The target is a C6 domain-containing protein from Strongyloidea.

Target sequence: MSTLILLLSFLVYSVNTLPPKGCTSCLMVPVERHPHSGGFEVQKVIDAKGCFTQRLKCRGNKPNADTFVQFNQGSSGFLAHGEQEVKLECTNDGQWQFAHSGSESITVESMACLST

Starting nanobody, numbered sequentially along the chain: EVQLVESGGGLVQPGRSLTLSCAASGFTFSNAVMGWYRQAPGKQRELVALIDGSETRYADSVKGRFTISRDNAKNSIYLQMNSLRPEDTALYYCAKLDVKPLGNSLMFYNYWGQGTQVTVSS

Predicted complex (target, then binder):
Amino acid sequence: MSTLILLLSFLVYSVNTLPPKGCTSCLMVPVERHPHSGGFEVQKVIDAKGCFTQRLKCRGNKPNADTFVQFNQGSSGFLAHGEQEVKLECTNDGQWQFAHSGSESITVESMACLST
Amino acid sequence: EVQLVESGGGLVQPGRSLTLSCAASGFTFSNAVMGWYRQAPGKQRELVALIDGSETRYADSVKGRFTISRDNAKNSIYLQMNSLRPEDTALYYCAKLDVKPLGNSLMFYNYWGQGTQVTVSS
Repeated sequence: MSTLILLLSFLVYSVNTLPPKGCTSCLMVPVERHPHSGGFEVQKVIDAKGCFTQRLKCRGNKPNADTFVQFNQGSSGFLAHGEQEVKLECTNDGQWQFAHSGSESITVESMACLST
Repeated sequence: EVQLVESGGGLVQPGRSLTLSCAASGFTFSNAVMGWYRQAPGKQRELVALIDGSETRYADSVKGRFTISRDNAKNSIYLQMNSLRPEDTALYYCAKLDVKPLGNSLMFYNYWGQGTQVTVSS
């Protein structure tokens, strides 16, 4: 192969194909704490596919208190009796997503844990 | 089309009371899960109160001071706010929650009203 062909291939590859962020590029999701927020614990782990996951526990301020997890300034979330855990998955585009069986994915940009 | 219209906000002194109202249309109101949220300047919108049928739930920050209620005949919910504090200053939003049971949890997505401002200052 000619040296010119190799140089052109390298140049095109370098200009037009930036590497994707990949599923190990997500930063920790921002968690807002309020004066009456419940307890919130965050753990980042790597799943079986080699992708980042983030486990977030939301605890009430009293035993058996209901907990309220909200995503994206209250656009969606979860209400549960007692402590709950939310698992996020990092996408190949570097976004945290929540997905559960039978539901659409939510791109999560922020979270909060409230005791109710 | 879901429509939610809040009213009743205003400027009040600390320790006083205020009642917010929300008129709803565009959905079957009697079965809806409804709520109040608030957003203070520079903060995320946060849950204040929920009502689902006769069941009510409150954020810890307002428990004992605020009461949510509903009137199905008027397709409306209300928020009675007593013993108001400066930290209750916020834009208050009516919400309709589209809910889906998910194991031990209730997953929700919200429709919002335009908000009504409550300002508590001495």

All structures and effects on binding are a prediction model's best guesses, not measurements.

## Candidate 1: positions 106 and 108

The binder's CDR3 takes valine in place of Leu106 and serine in place of Phe108. Leu106 pairs backbones with target Leu79; Phe108 does so with target Gly77 and nestles against Phe68, Ser76 and Phe78. With these mutations introduced, predicted affinity falls sharply. No reliable complex emerges, possibly because serine cannot fill the ring's space.

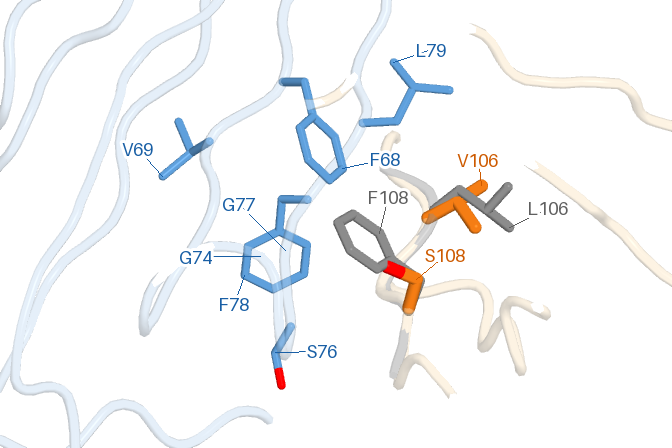
Ser108 and Val106 near target Phe68 and Gly77 to Leu79, with old side chains gray, new ones orange and target residues blue. The close-ups each come from a single predicted structure, whose polar contacts are dashed; the text counts only contacts that most of the models share.

## Candidate 2: positions 104 and 108

Serine in place of Phe108 now accompanies threonine in place of Asn104, which grazes target Leu79 to His81. This variant shows a large predicted affinity loss. Its placement is again uncertain, casting suspicion on the shared serine.

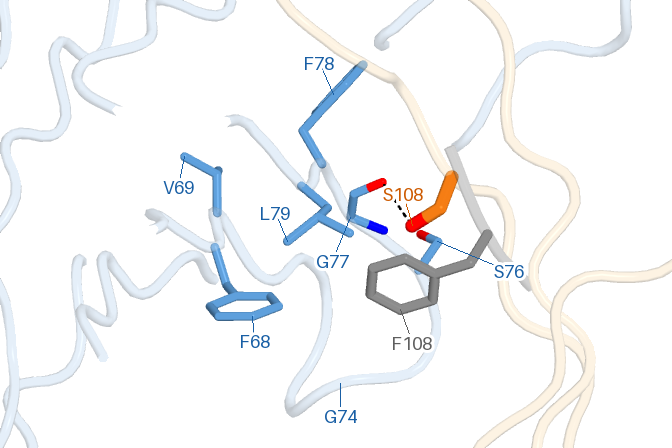
Serine in place of Phe108, beside target Phe68, Ser76 and Phe78.

## Candidate 3: positions 55 and 110

The binder takes arginine in place of Glu55, a CDR2 residue without a steady partner, and threonine in place of Asn110, which hydrogen-bonds to the backbone of target Gly74 and Ser75. Per the model, the pair probably enhances recognition greatly.

Arg55 forms a salt bridge with target Asp66, while Thr110 keeps the hydrogen bonds and adds packing against Ser75. Either the charge match or the closer fit could outweigh the lost contacts of binder Gln44 (a hydrogen bond to target Glu32) and Arg57 (packing against target Leu79). This becomes the parent sequence.

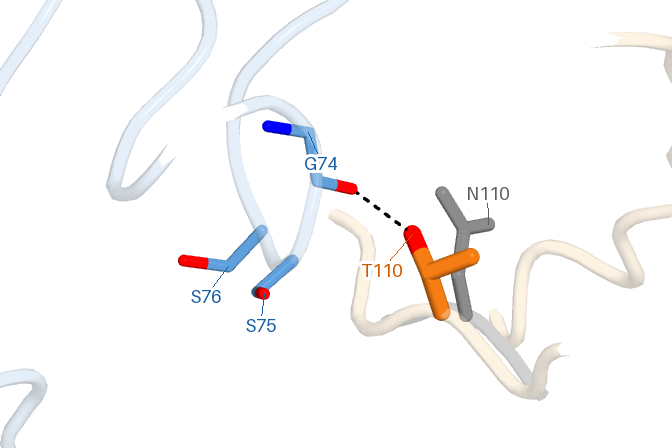
Threonine in place of Asn110, beside target Gly74, Ser75 and Ser76.

## Candidate 4: positions 107 and 108

Threonine in place of Phe108 comes with tyrosine in place of Met107, which touches target Phe78, Phe98, His100 and Ile106. The predicted effect on binding is strongly negative. The model finds no convincing arrangement, perhaps because neighboring hydrophobic contacts are disturbed together.

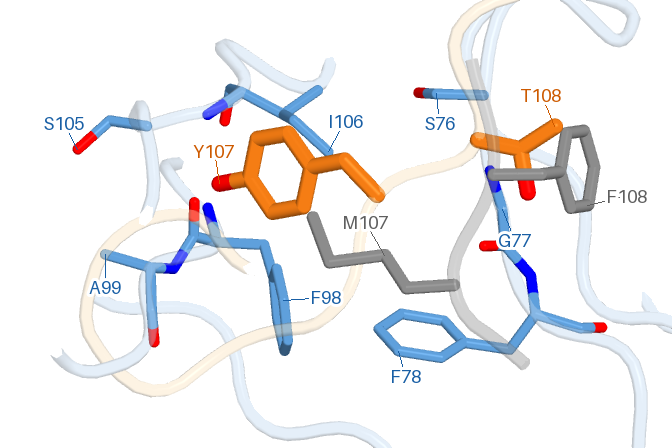
Thr108 and Tyr107, overlaid on the parent's pose, near target Phe78, Phe98 and Ile106.

## Candidate 5: positions 50 and 57

CDR2 takes phenylalanine in place of Leu50, which rests on target Phe68 and Leu79, and histidine in place of Arg57, which salt-bridges to target Asp66. With both introduced, computed affinity falls. Phe50 keeps leucine's partners and both new residues reach target Thr116, but the salt bridge from position 57 disappears. That loss or crowding by Phe50 may be responsible.

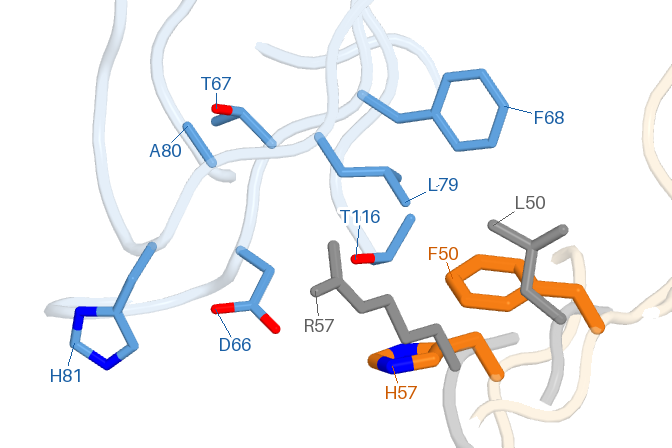
His57 and Phe50 near target Asp66, Phe68, Leu79 and Thr116.

## Candidate 6: positions 58 and 108

Glycine in place of Phe108 joins proline in place of Tyr58, which only brushes target Ser115 and Thr116. The variant shows a steep loss of predicted affinity. No dependable pose results; glycine removes the side chain entirely, and proline may also distort the binder's backbone.

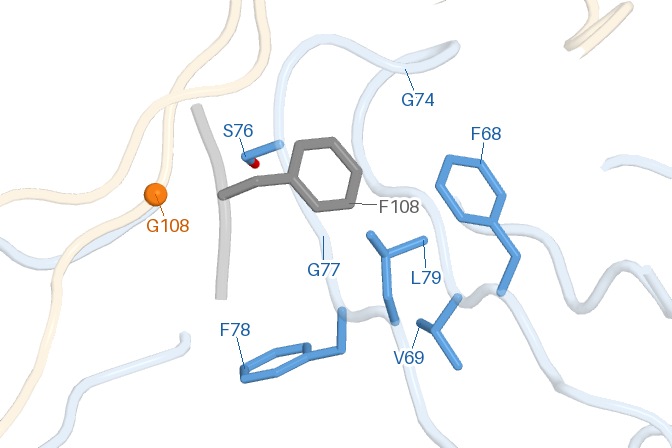
Glycine in place of Phe108, overlaid on the parent's pose, near target Phe68 and Phe78.

## Candidate 7: positions 57 and 102

The mutations are leucine in place of Arg57, a partner of target Asp66, and phenylalanine in place of Leu102, which leans from CDR3 onto target Phe78 and His100. The model suggests they probably improve recognition.

Leu57 meets target Thr116, and Phe102 adds target Phe98, plausibly because a ring suits this aromatic cluster. Binder Tyr37 and Arg45 gain hydrogen bonds to target Gln70 and Ser75, respectively. The salt bridge from position 57 thus appears dispensable here. Both mutations enter the parent sequence.

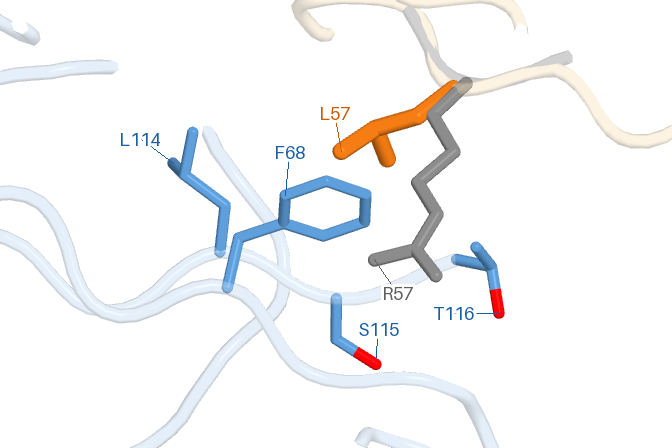
Leucine in place of Arg57 near target Leu114 to Thr116, with the old binder overlaid on the new pose.

## Candidate 8: positions 99 and 106

CDR3 takes threonine in place of Val99, which skims target Leu79, and tyrosine in place of Leu106, that residue's backbone partner. The modelled effect on binding is positive. The contacts stay the same and do not explain the gain. Both mutations join the parent sequence.

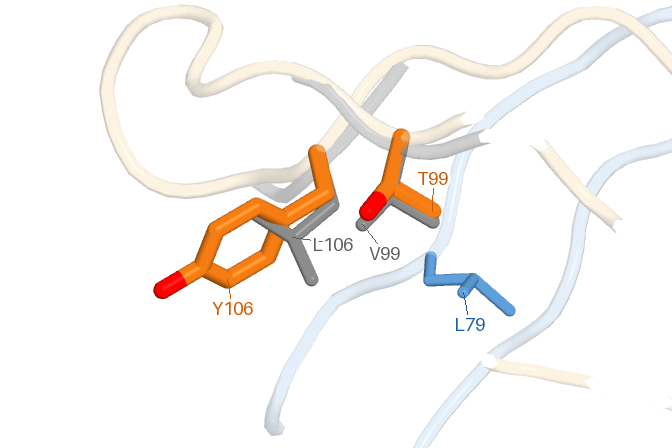
Tyr106 and Thr99 beside target Leu79.

## Candidate 9: positions 56 and 108

Glutamine in place of Phe108 comes with glycine in place of Thr56, which scarcely reaches target Thr116. With these introduced, expected affinity drops steeply. The binder cannot be placed reliably, suggesting that a polar amide substitutes poorly for the ring.

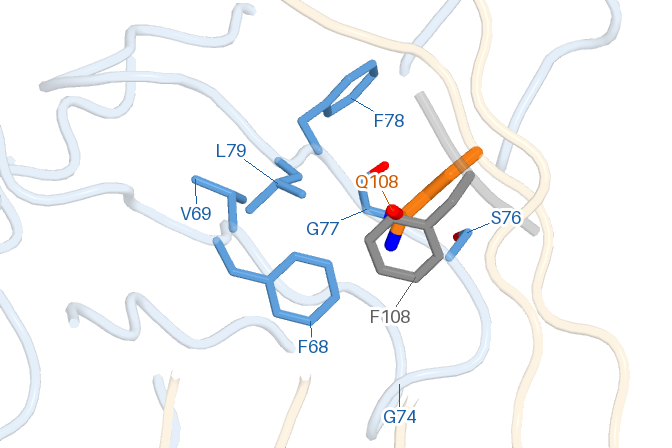
Glutamine in place of Phe108, near target Phe68, Gly77 and Phe78.

## Candidate 10: positions 56 and 102

Leucine in place of the peripheral Thr56 accompanies valine in place of Phe102, which contacts target Phe78, Phe98 and His100. The result is a large predicted affinity loss. Leu56 finds no steady partner, and Val102 misses Phe98, probably because it is too short. Among other shifts, binder Val33 leaves target Leu79 and binder Arg45 loses its bond to target Ser75.

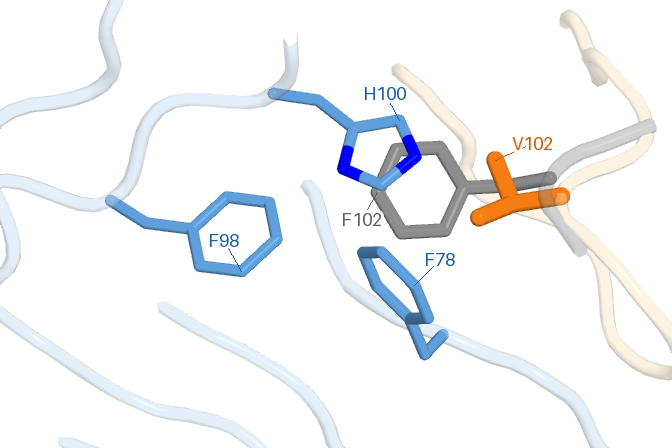
Valine in place of Phe102, beside target Phe78, Phe98 and His100.

## Candidate 11: positions 102 and 109

Leucine returns in place of Phe102 at the aromatic cluster, with lysine in place of Tyr109, which lies against target Ser76 and Ile106. Per the model, this probably impairs recognition. Leu102 loses target Phe98, and Lys109 trades tyrosine's packing for a salt bridge to target Glu104, apparently too little compensation.

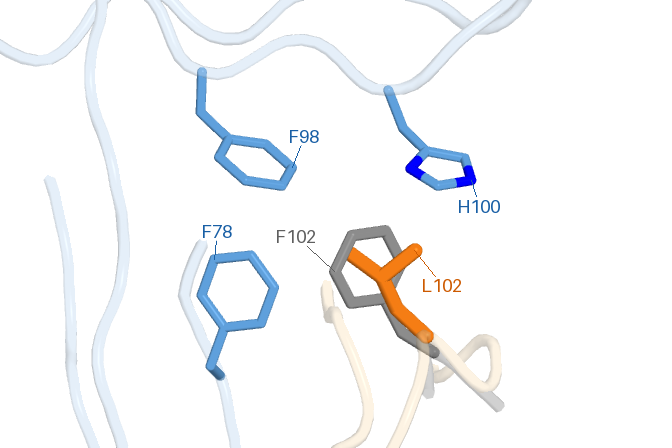
Leucine in place of Phe102, beside target Phe78, Phe98 and His100.

## Candidate 12: positions 105 and 107

The binder takes leucine in place of Ser105, which touches target Ala80, and tryptophan in place of Met107, which touches target Phe78. The computed effect on binding is negative. Leu105 adds target Phe78 and Gln84, and Trp107 adds target His100 and Ser103. The wider contact leaves the decline unexplained, though bulk might strain the loop.

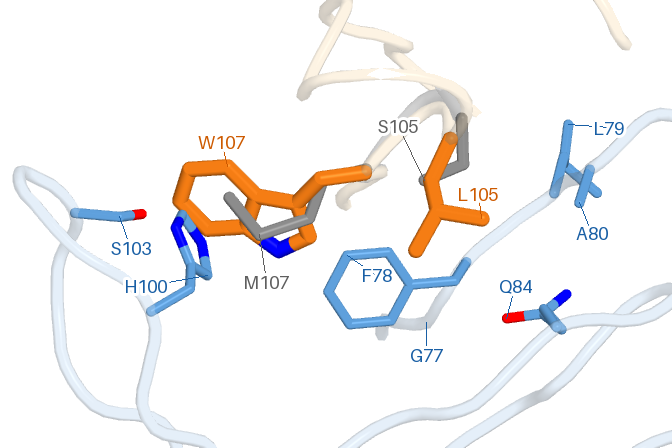
Trp107 and Leu105 near target Phe78, Ala80, Gln84 and His100.

## Candidate 13: positions 105 and 108

Arginine in place of Phe108 joins asparagine in place of Ser105, the neighbor of target Ala80. With both introduced, predicted affinity falls markedly. No trustworthy complex forms, plausibly because a charge fits poorly between the target's phenylalanines.

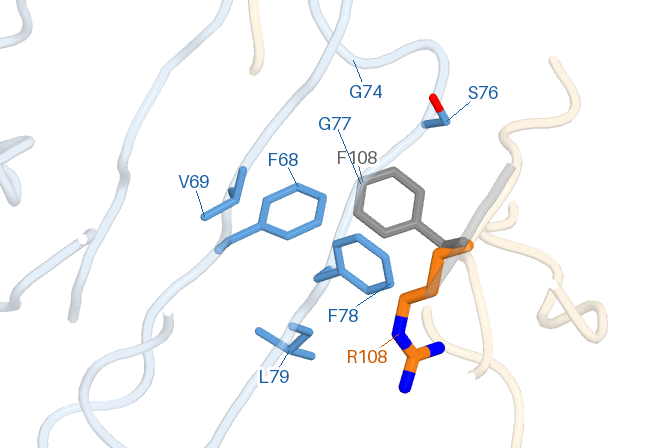
Arginine in place of Phe108, near target Phe68, Phe78 and Leu79.

## Candidate 14: positions 97 and 108

CDR3 takes isoleucine in place of Leu97 and glutamate in place of Phe108; both old residues press against target Phe68. This variant shows a heavy predicted affinity loss. Its pose is unresolved, consistent with the cost of burying a carboxylate on a nonpolar surface.

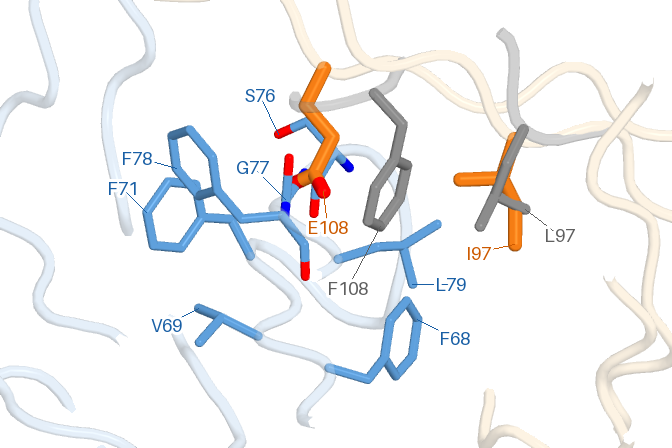
Glu108 and Ile97, overlaid on the parent's pose, near target Phe68, Phe71 and Phe78.

## Candidate 15: positions 105 and 107

The mutations are tryptophan in place of Ser105, beside target Ala80, and glutamate in place of Met107, beside target Phe78. According to the model, they probably impair recognition severely. Trp105 spreads onto target Phe78 and Gln84 to Val86, while Glu107 still meets Phe78. Charge against that ring, bulk at 105, or both could be responsible.

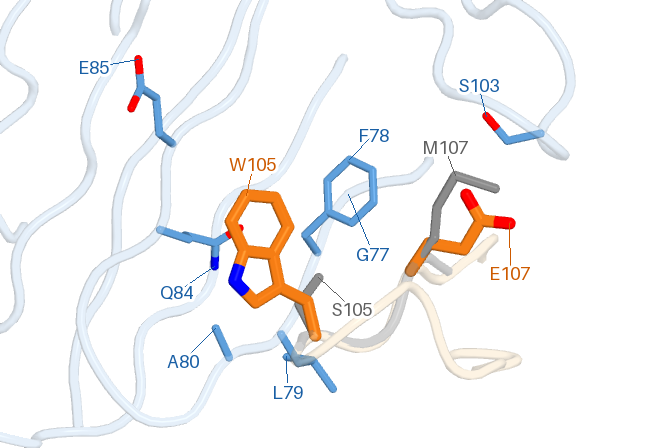
Trp105 and Glu107 near target Phe78, Ala80, Gln84 and Glu85.

## Candidate 16: positions 102 and 106

Proline in place of Phe102, at the aromatic cluster, accompanies histidine in place of Tyr106, the backbone partner of target Leu79. The predicted effect on binding is strongly negative. His106 adds packing and a hydrogen bond to Leu79, but Pro102 merely grazes target His100, and binder Ser105 leaves target Ala80. Lost aromatic packing and a reshaped loop are plausible causes.

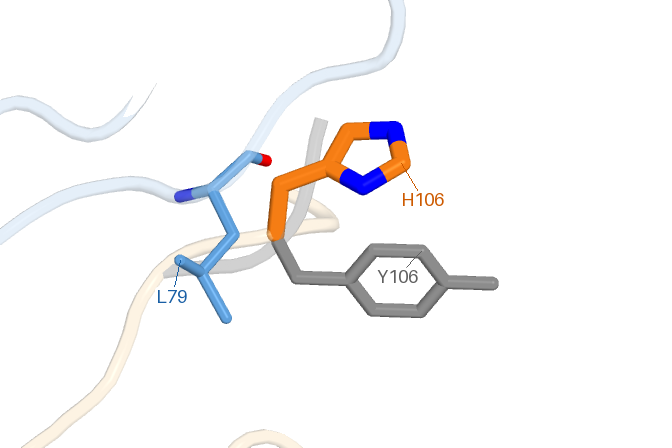
Histidine in place of Tyr106, beside target Leu79.

## What the predictions favor

Candidate 8 ranks best, with predicted binding far above the start. It carries Arg55, Leu57, Thr99, Phe102, Tyr106 and Thr110.

Its sequence: EVQLVESGGGLVQPGRSLTLSCAASGFTFSNAVMGWYRQAPGKQRELVALIDGSRTLYADSVKGRFTISRDNAKNSIYLQMNSLRPEDTALYYCAKLDTKPFGNSYMFYTYWGQGTQVTVSS

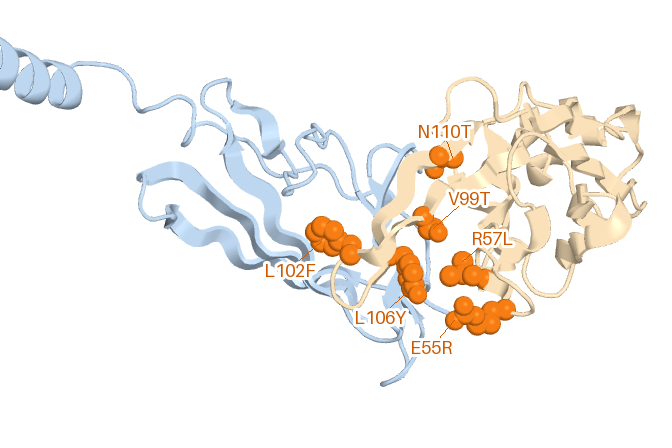
The final complex, with the target pale blue, the binder pale orange and side chains that differ from the start as orange spheres.

The predictions favor a CDR3 that pairs its backbone, through positions 106, 108 and 110, with the target strand from Ser75 to Leu79. Binder Phe108 appears to be the anchor. Every candidate with a small, polar or charged residue there fares far worse, although each carries a second mutation and none tests another aromatic.

Around it, the model prefers an aromatic ring at binder position 102 for target Phe78, Phe98 and His100, along with a small Ser105, a nonpolar Met107 and an aromatic Tyr109 in the binder. In CDR2, it favors a positive charge at 55 facing target Asp66 and accepts leucine at 57 near the target's C-terminus. These preferences all come from paired mutations, so individual credit remains an inference.

The predictions argue against shrinking binder residue 102, placing charges at 107 to 109, or enlarging 105 and 107 together merely to add contact.